The surface that this minibinder covered on the bacterial hydrogenase maturation factor HypA had two parts: an exposed strand edge with a helix beside it, and a patch built largely from loops. The 92-residue binder paired its N-terminal segment with the strand and laid its second and third helices against the patch. All structures and binding effects described here were predicted by computation, and none was measured.

Target sequence: MHEASIVSGLMRILLDHAARHGVRRIASVTVKVGRLRSVEPRALIGCFEVFAEDTIAEGAELLVESVPIRGRCDDCGAEMEIAGFVFRCDRCQGGRITVTSGQELYIDSFEATDALS

Starting binder: QRVREEVREPLSKPNEELYRRLKSVFESWGNTVFKDDPRMQDILRSGERNARDNVDLPKEQLVALVDSLFEGEAGNPAAQRLKEELIRIILQ

The predicted pose of the binder on its target:
């Protein structure tokens, strides 16, 4: 259900953008998904395949790129990659962490095959 | 002949209602219980910033951020009550 809602929005944005730019066929779509999101890549891909049927994106590959969780400590300024979901500073052990990456959920780009032919 | 088109558009919407509720709680406690507590003022400020930036994340990740914010306050009963209220709001 969560993935279907994401794909519904993805298709709307993708097809609107394609129409504005005269794109007739989409070969692939790249989305950026932060590890803080509860997104199952296989489920997202499966939903995309269904939603893309009978559109210019039919048969296109959905490329799901994972973005690691990174943070900066508000107390000591240390920057770190966070494995798992424990937000503690590696240097000072404080829990006041500003998340600087890992919350992404956006469509990055797509590849068109017949836009210029 | 493939042409790459950049899109760079978000696939999620900010949860403004959750942010408003969390912000209200931070402000209420900051203006009353923790008014003269500089350490808690710093914690509340960090918490509000995290809420502003992250309220569209899954609920369990928001809870993890709240847990982390209060990690050093296990011996502070008022801070623990605030923590519990924030978690309650997130899980509703």
């Amino acid at each position: 259900m969560h993935e279907a809602s994401i794909v519904s929005g993805l298709m709307r944005i993708l097809l609107d953008h394609a129409a504005r730019h005269g794109v007739r066929r989409i070969a692939s779509v790249t989305v950026k998904v932060g590890r803080l999101r509860s997104v199952e890549p296989r489920a997202l891909i499966g939903c995309f395949e269904v939603f893309a049927e009978d559109t210019i994106a039919e048969g296109a590959e959905l490329l799901v790129e994972s973005v690691p969780i990174r943070g900066r400590c508000d107390d000591c300024g240390a920057e770190m990659e966070i494995a798992g979901f424990v937000f503690r500073c590696d240097r000072c052990q404080g829990g006041r962490i500003t998340v600087t990456s890992g919350q992404e959920l956006y469509i990055d780009s797509f590849e068109a095959t017949d836009a210029l032919s | 002949q493939r042409v790459r088109e950049e899109v760079r558009e978000p696939l999620s919407k900010p949860n403004e209602e959750l942010y408003r509720r969390l912000k209200s709680v931070f402000e209420s406690w900051g203006n009353t219980v923790f008014k003269d507590d500089p350490r808690m003022q710093d914690i509340l400020r960090s918490g509000e910033r995290n809420a502003r930036d992250n309220v569209d994340l899954p609920k369990e990740q928001l809870v993890a951020l709240v847990d982390s914010l209060f990690e050093g306050e296990a011996g502070n009963p008022a801070a623990q009550r605030l923590k519990e209220e924030l978690i309650r709001i997130i899980l509703q």

Each candidate was made from the template, meaning the best design up to that point.

The first candidate combined R49H and L57R. Binder Arg49, in the second helix, had formed a salt bridge with target Asp74, while loop residue Leu57 lay against target Leu36, Arg37 and Gln103. With both applied, predicted binding was greatly reduced. No reliable complex emerged, though placing an arginine near target Arg37 may have caused repulsion.

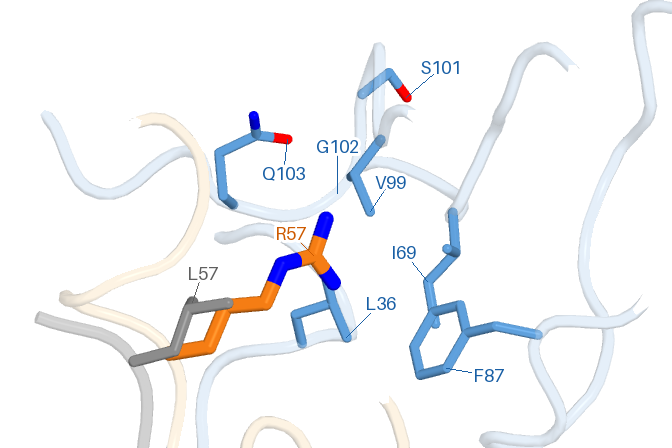
L57R laid onto the earlier pose near target Leu36, Phe87 and Gln103, with the old side chain gray, the new one orange and target residues blue. In every panel, a dashed line is a polar contact in that particular model; only those that persist from model to model count as bonds in the text.

Next came E5I and S12G. Binder Glu5 had paired its backbone with target Phe110 and rested against it, and loop residue Ser12 had grazed target Arg37 and Leu105. For this variant, the computed strength of binding shrank. Ile5 kept the pairing and reached target His21, but binder Asp56 lost its salt bridge to target Arg37. Perhaps glycine loosened the loop.

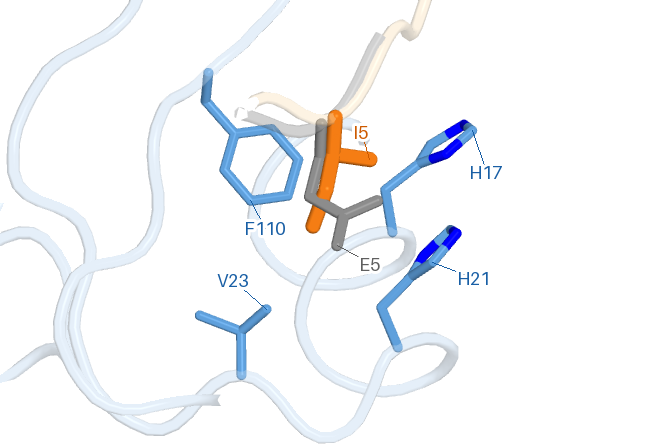
E5I with target His17, His21, Val23 and Phe110.

E5G removed the side chain lying on target Phe110, while S46L replaced a second-helix serine that hydrogen-bonded to target Asp74 and Arg96. Relative to the template, the pair sharply weakened the modelled association. The binder could not be placed with confidence. Glycine generally destabilizes strands, and a leucine side chain cannot hydrogen-bond, so either could have contributed.

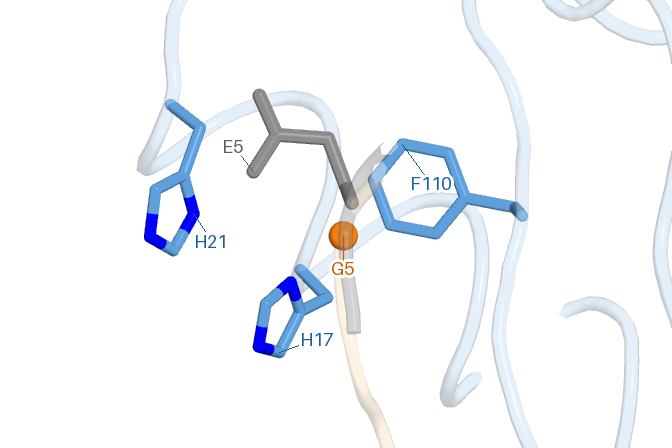
E5G with target His17, His21 and Phe110.

E60A and S68L both fell in the third helix. Binder Glu60 had no lasting partner, whereas Ser68 sat against target Phe87 and bonded to the backbone there and at Gly95. With these changes, expected binding fell steeply. The docking was uncertain, but leucine may have been too bulky so near the target backbone.

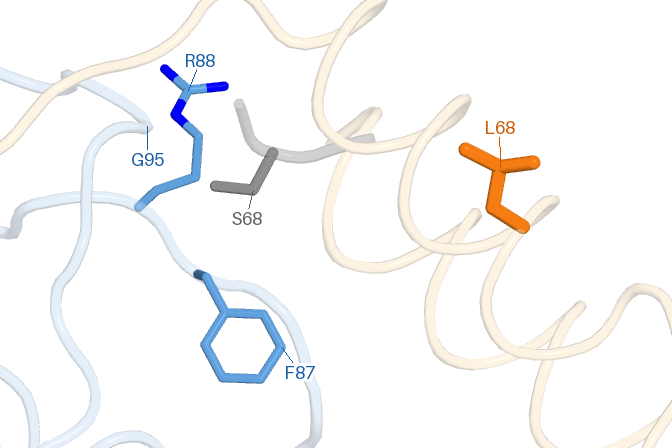
S68L laid onto the earlier pose, with target Phe87, Arg88 and Gly95.

R2F and S46W put aromatic rings in place of binder Arg2, which had touched target Ala27 and paired with Glu111, and Ser46, the partner of target Asp74 and Arg96. Predicted binding strength dropped a long way. No dependable arrangement was found, plausibly because both rings removed polar links to charged residues.

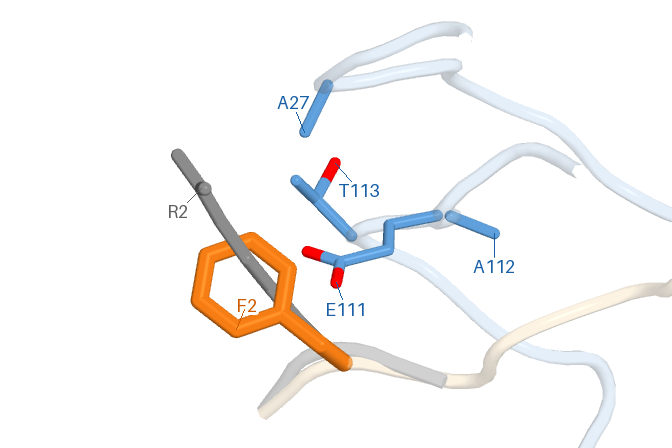
R2F with target Ala27, Glu111 and Thr113.

S12A came with L65M. Binder Ser12 had only brushed target Arg37 and Leu105, and Leu65, in the third helix, had leaned on target Phe87. Relative to the template, these changes strengthened the predicted association, and both were carried forward. Met65 spanned target Leu36 and Phe87, while Ala12 stayed peripheral. Binder Asp42 and Leu69 settled against target Arg96, although contacts with target Ile6 and Gly95 lapsed. Methionine's flexible reach probably suited this hydrophobic patch, but its effect was not separated from that of alanine.

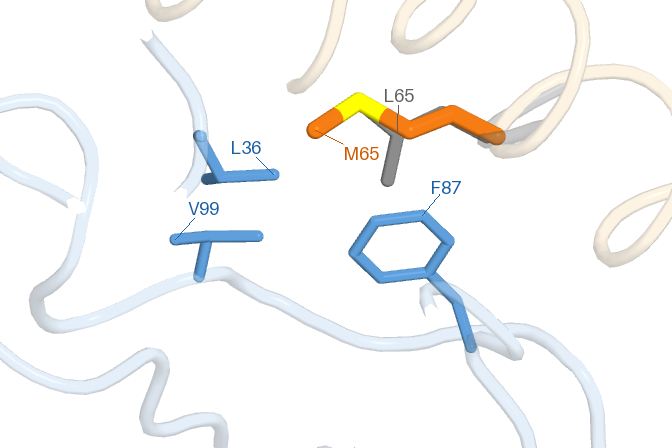
L65M with target Leu36, Phe87 and Val99.

E5I then returned alongside G72K. Binder Glu5 still lay on target Phe110, and loop residue Gly72 had no persistent contact. With the pair applied, modelled binding was enhanced, and this candidate became the template. Ile5 packed against target His21 and Phe110, and binder Glu9 engaged target His17. Lys72 hydrogen-bonded to the backbone of target Cys92 and lay along Gln93. Isoleucine suits strands, but given its earlier outcome, the accompanying changes evidently mattered.

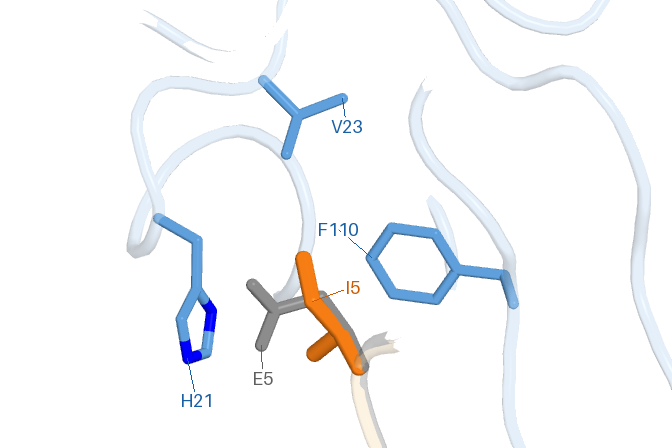
E5I with target His21, Val23 and Phe110.

M65K and K72D altered the methionine on target Leu36 and Phe87 and the lysine at target Cys92 and Gln93. For this variant, computed binding strength shrank severely. Lys65 retained only Phe87, and Asp72 found no stable partner. A charge probably sat poorly on the hydrophobic patch, and aspartate could not donate a hydrogen bond as lysine could.

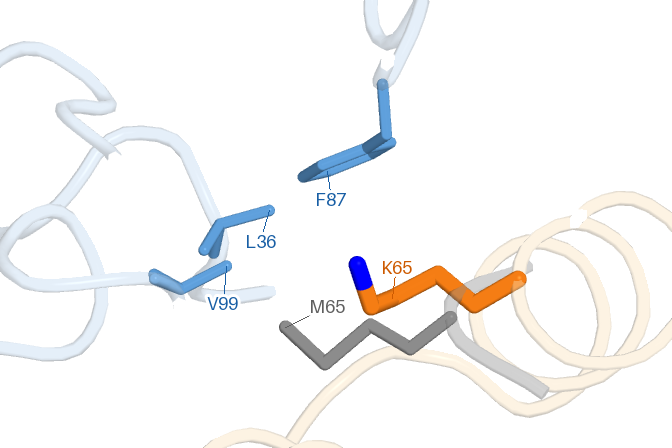
M65K with target Leu36, Phe87 and Val99.

I5T and R8Y lay along the paired segment. Binder Ile5 had touched target His21 and Phe110, and Arg8 had paired with the backbone of target Ile107 and Asp108, also salt-bridging the latter. The changes left the predicted association about the same, and the template was kept. Backbone pairing survived, Thr5 lost His21, and Tyr8 traded the salt bridge for packing on target Tyr106. Gains and losses may have cancelled.

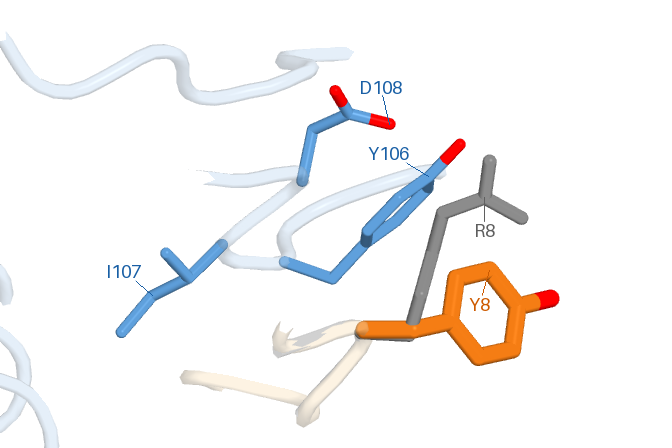
R8Y with target Tyr106, Ile107 and Asp108.

N50D and L69H changed one residue in each contacting helix. Binder Asn50 had skimmed target Ile97 and Thr98, and Leu69 had rested on target Arg96. With both in place, expected binding was much reduced. Neither new residue held a contact, and binder Asp42 and Ser46 also stopped packing against Arg96, suggesting that the cluster around that arginine had loosened.

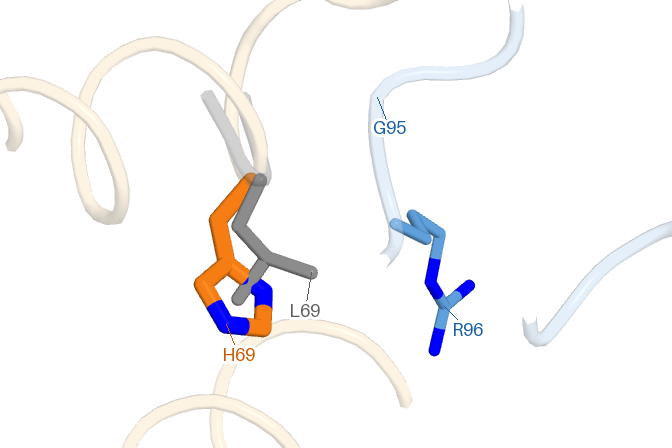
L69H with target Gly95 and Arg96.

L11G was paired with D42L. Binder Leu11 had nestled among target Leu10, Leu105, Tyr106 and Ile107, and Asp42 had touched target Arg96. Modelled binding strength fell sharply. Gly11 kept only its backbone bond to Leu105, pairing frayed at binder Arg8 and Glu9, and Leu42 scarcely reached Arg96. Leu11 had probably anchored the end of the paired segment.

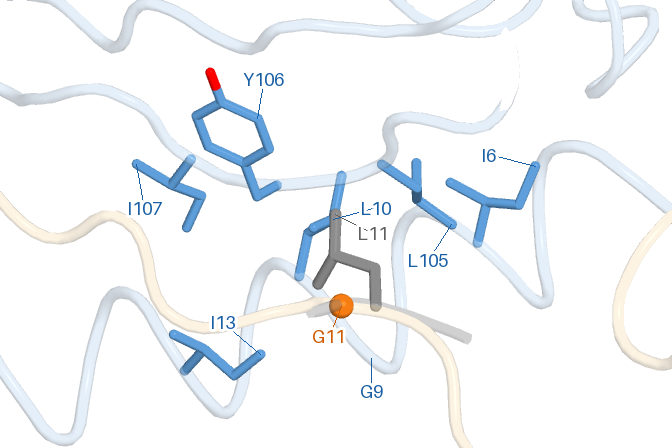
L11G with target Leu10, Leu105, Tyr106 and Ile107.

R8H and S68Y replaced the arginine bridging to target Asp108 and the serine bonded to the backbone of target Phe87. Compared with the template, they greatly weakened the computed association. His8 kept the pairing and hydrogen-bonded to Asp108, while Tyr68 spread over target Val86, Phe87 and Arg88. The extra packing apparently did not repay the lost salt bridge and serine bond.

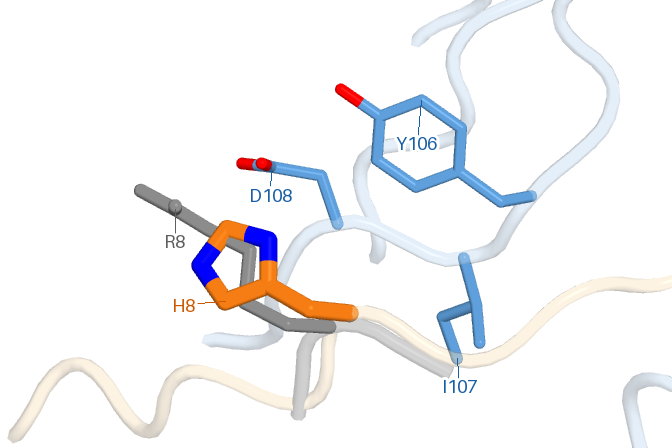
R8H with target Tyr106, Ile107 and Asp108.

R8H appeared again with N54T, changing the partner of target Asp108 and a second-helix asparagine at the fringe of target Gln103. With these applied, predicted binding was heavily reduced. His8 again lacked the salt bridge, Thr54 met target Leu36, and binder Asp42 and Ser46 lost links to target Arg96. Since the Tyr8 candidate had managed without that bridge, its loss alone seemed an insufficient explanation.

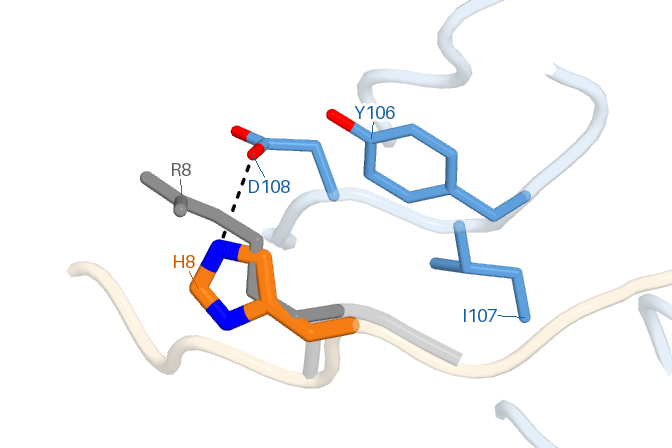
R8H beside target Tyr106, Ile107 and Asp108.

N54T was also combined with Q61L. Binder Asn54 had grazed target Gln103, and Gln61, in the third helix, had contacted target Leu36 and Phe85 while hydrogen-bonding to Ser38. For this variant, expected binding strength shrank greatly. Leu61 preserved the packing without the bond, Thr54 had no regular partner, and the hold on target Arg96 slackened. Lost polar contacts may have been responsible.

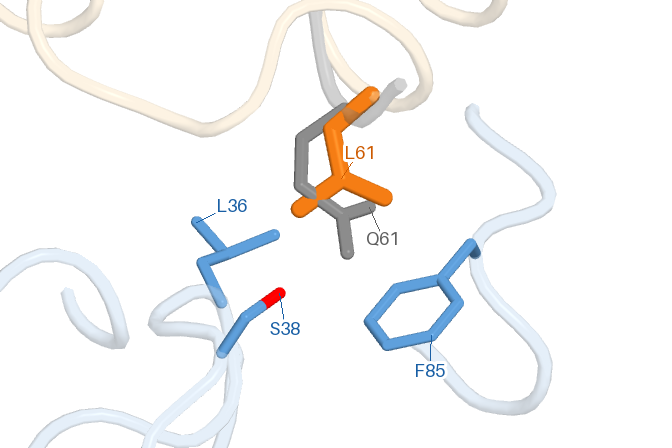
Q61L with target Leu36, Ser38 and Phe85.

Q1M and D56Y changed the binder's first residue, loosely adjacent to target Ala112 and Thr113, and a loop aspartate that held target Arg37 by a backbone bond and a salt bridge. Relative to the template, the modelled association was far weaker. Met1 remained marginal, while Tyr56 kept the backbone bond and lay against target Arg37 and Gln103. Losing the charge pair was the likelier cost.

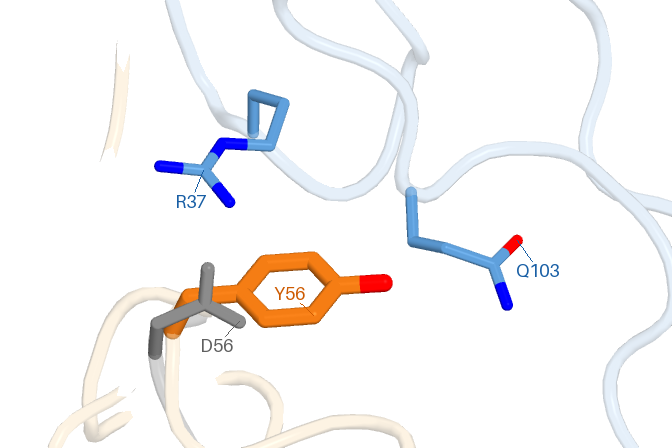
D56Y with target Arg37 and Gln103.

E6H accompanied R49Y. Binder Glu6 had made only glancing contact with target Asp108 and Ser109, while Arg49 bridged to target Asp74 and hydrogen-bonded to Thr98. With both changes, computed binding was greatly diminished. His6 stayed peripheral, Tyr49 merely rested on Thr98, and binder Arg4 switched its salt bridge from target Asp108 to Glu111. A neutral ring was presumably a poor substitute opposite Asp74.

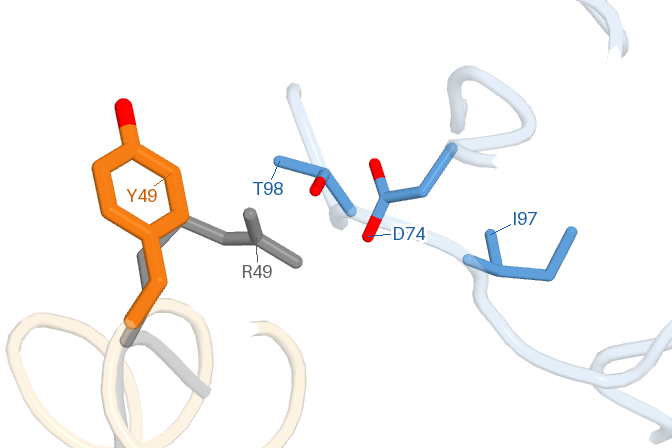
R49Y with target Asp74, Ile97 and Thr98.

I5S and R49D replaced the isoleucine on target His21 and Phe110 and the arginine at target Asp74 and Thr98. The predicted strength of binding declined. Ser5 lost His21, Asp49 disengaged, and binder Glu9 let go of target His17. Repulsion from Asp74 was plausible, though the contacts did not explain why this candidate suffered less than the others lacking Arg49.

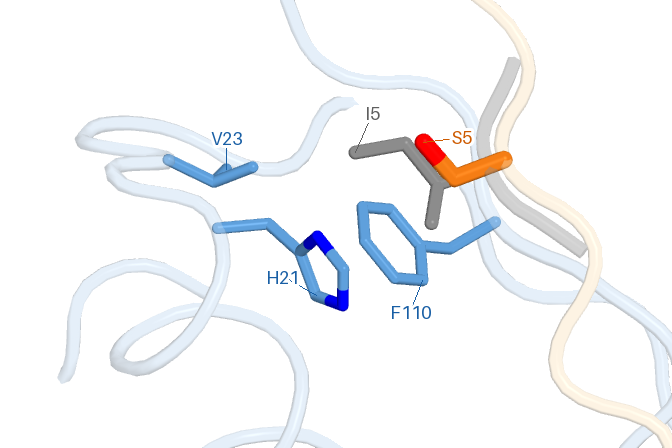
I5S with target His21, Val23 and Phe110.

M65F and K72H introduced rings where methionine had spanned target Leu36 and Phe87 and lysine had reached target Cys92 and Gln93. Against the template, they severely weakened the expected association. Phe65 kept Phe87 but exchanged Leu36 for target Val99, His72 bonded to the Gln93 backbone, and links to target Arg96 were lost. The rigid phenyl ring may have shifted the helices.

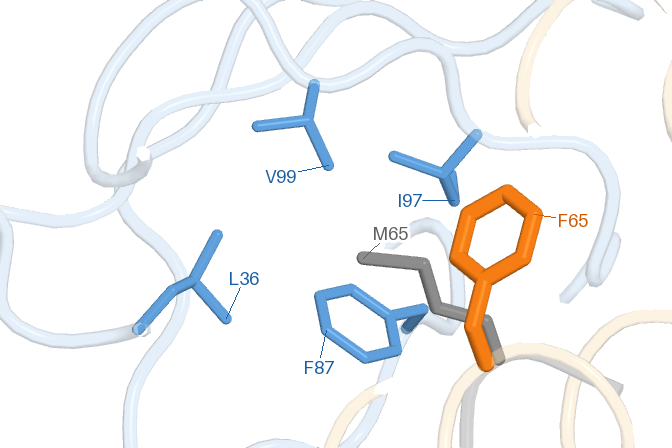
M65F with target Leu36, Phe87, Ile97 and Val99.

P58K and S68K replaced a loop proline resting on target Arg37 and the serine against target Phe87. With both lysines present, predicted binding was drastically reduced. There was no trustworthy complex to inspect, but added positive charge near target Arg37 and Arg88 was probably unfavorable.

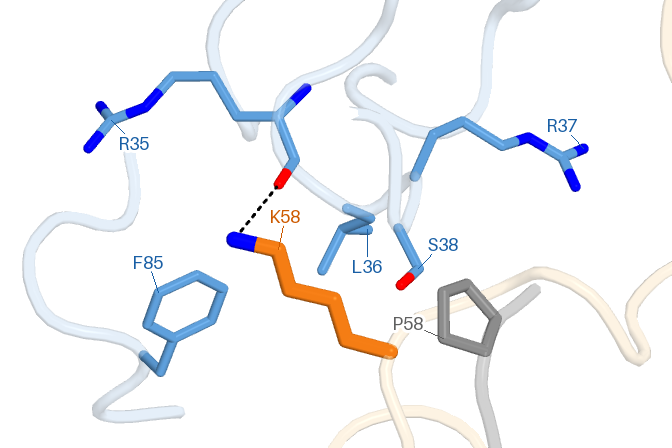
P58K laid onto the earlier pose, with target Arg35, Leu36, Arg37 and Phe85.

The best design overall was the seventh candidate, carrying E5I, S12A, L65M and G72K, and it was predicted to bind far better than the starting design.

Final binder: QRVRIEVREPLAKPNEELYRRLKSVFESWGNTVFKDDPRMQDILRSGERNARDNVDLPKEQLVAMVDSLFEKEAGNPAAQRLKEELIRIILQ

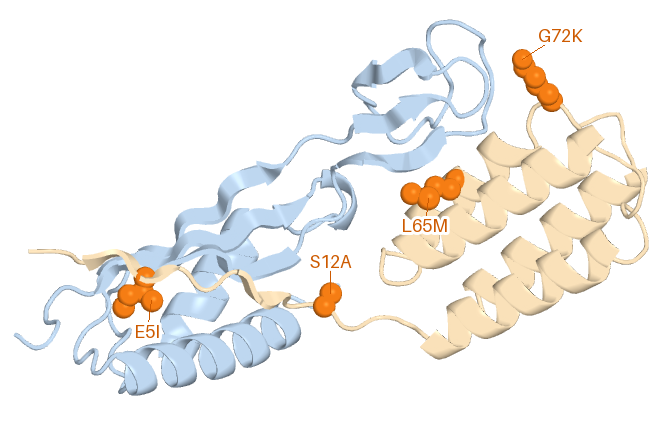
The whole final complex, with the target pale blue, the binder pale orange and the side chains that differ from the start as orange spheres.

Along the strand edge, the predictions favored backbone pairing with target Leu105 through Ala112, supported by hydrophobic side chains at binder Val7 and Leu11. Isoleucine at binder position 5 added contact with target His21, although threonine there was tolerated together with tyrosine at position 8. On the patch around target Leu36 and Phe87, they favored Leu57, a hydrogen-bonding Gln61, a flexible, nonpolar Met65 and a small, polar Ser68 in the binder.

Around that patch, the favored binder set Arg49 against target Asp74, Asp56 against target Arg37 and Lys72 against the backbone of target Cys92, while its Asp42, Ser46 and Leu69 surrounded target Arg96. Because changes always came in pairs, each individual preference remained an inference. On that footing, the predictions argued against glycine in the paired segment, histidine at binder position 8, bulk at 46 or 68, a charge or ring at 65, and new positive charge beside the target's arginines.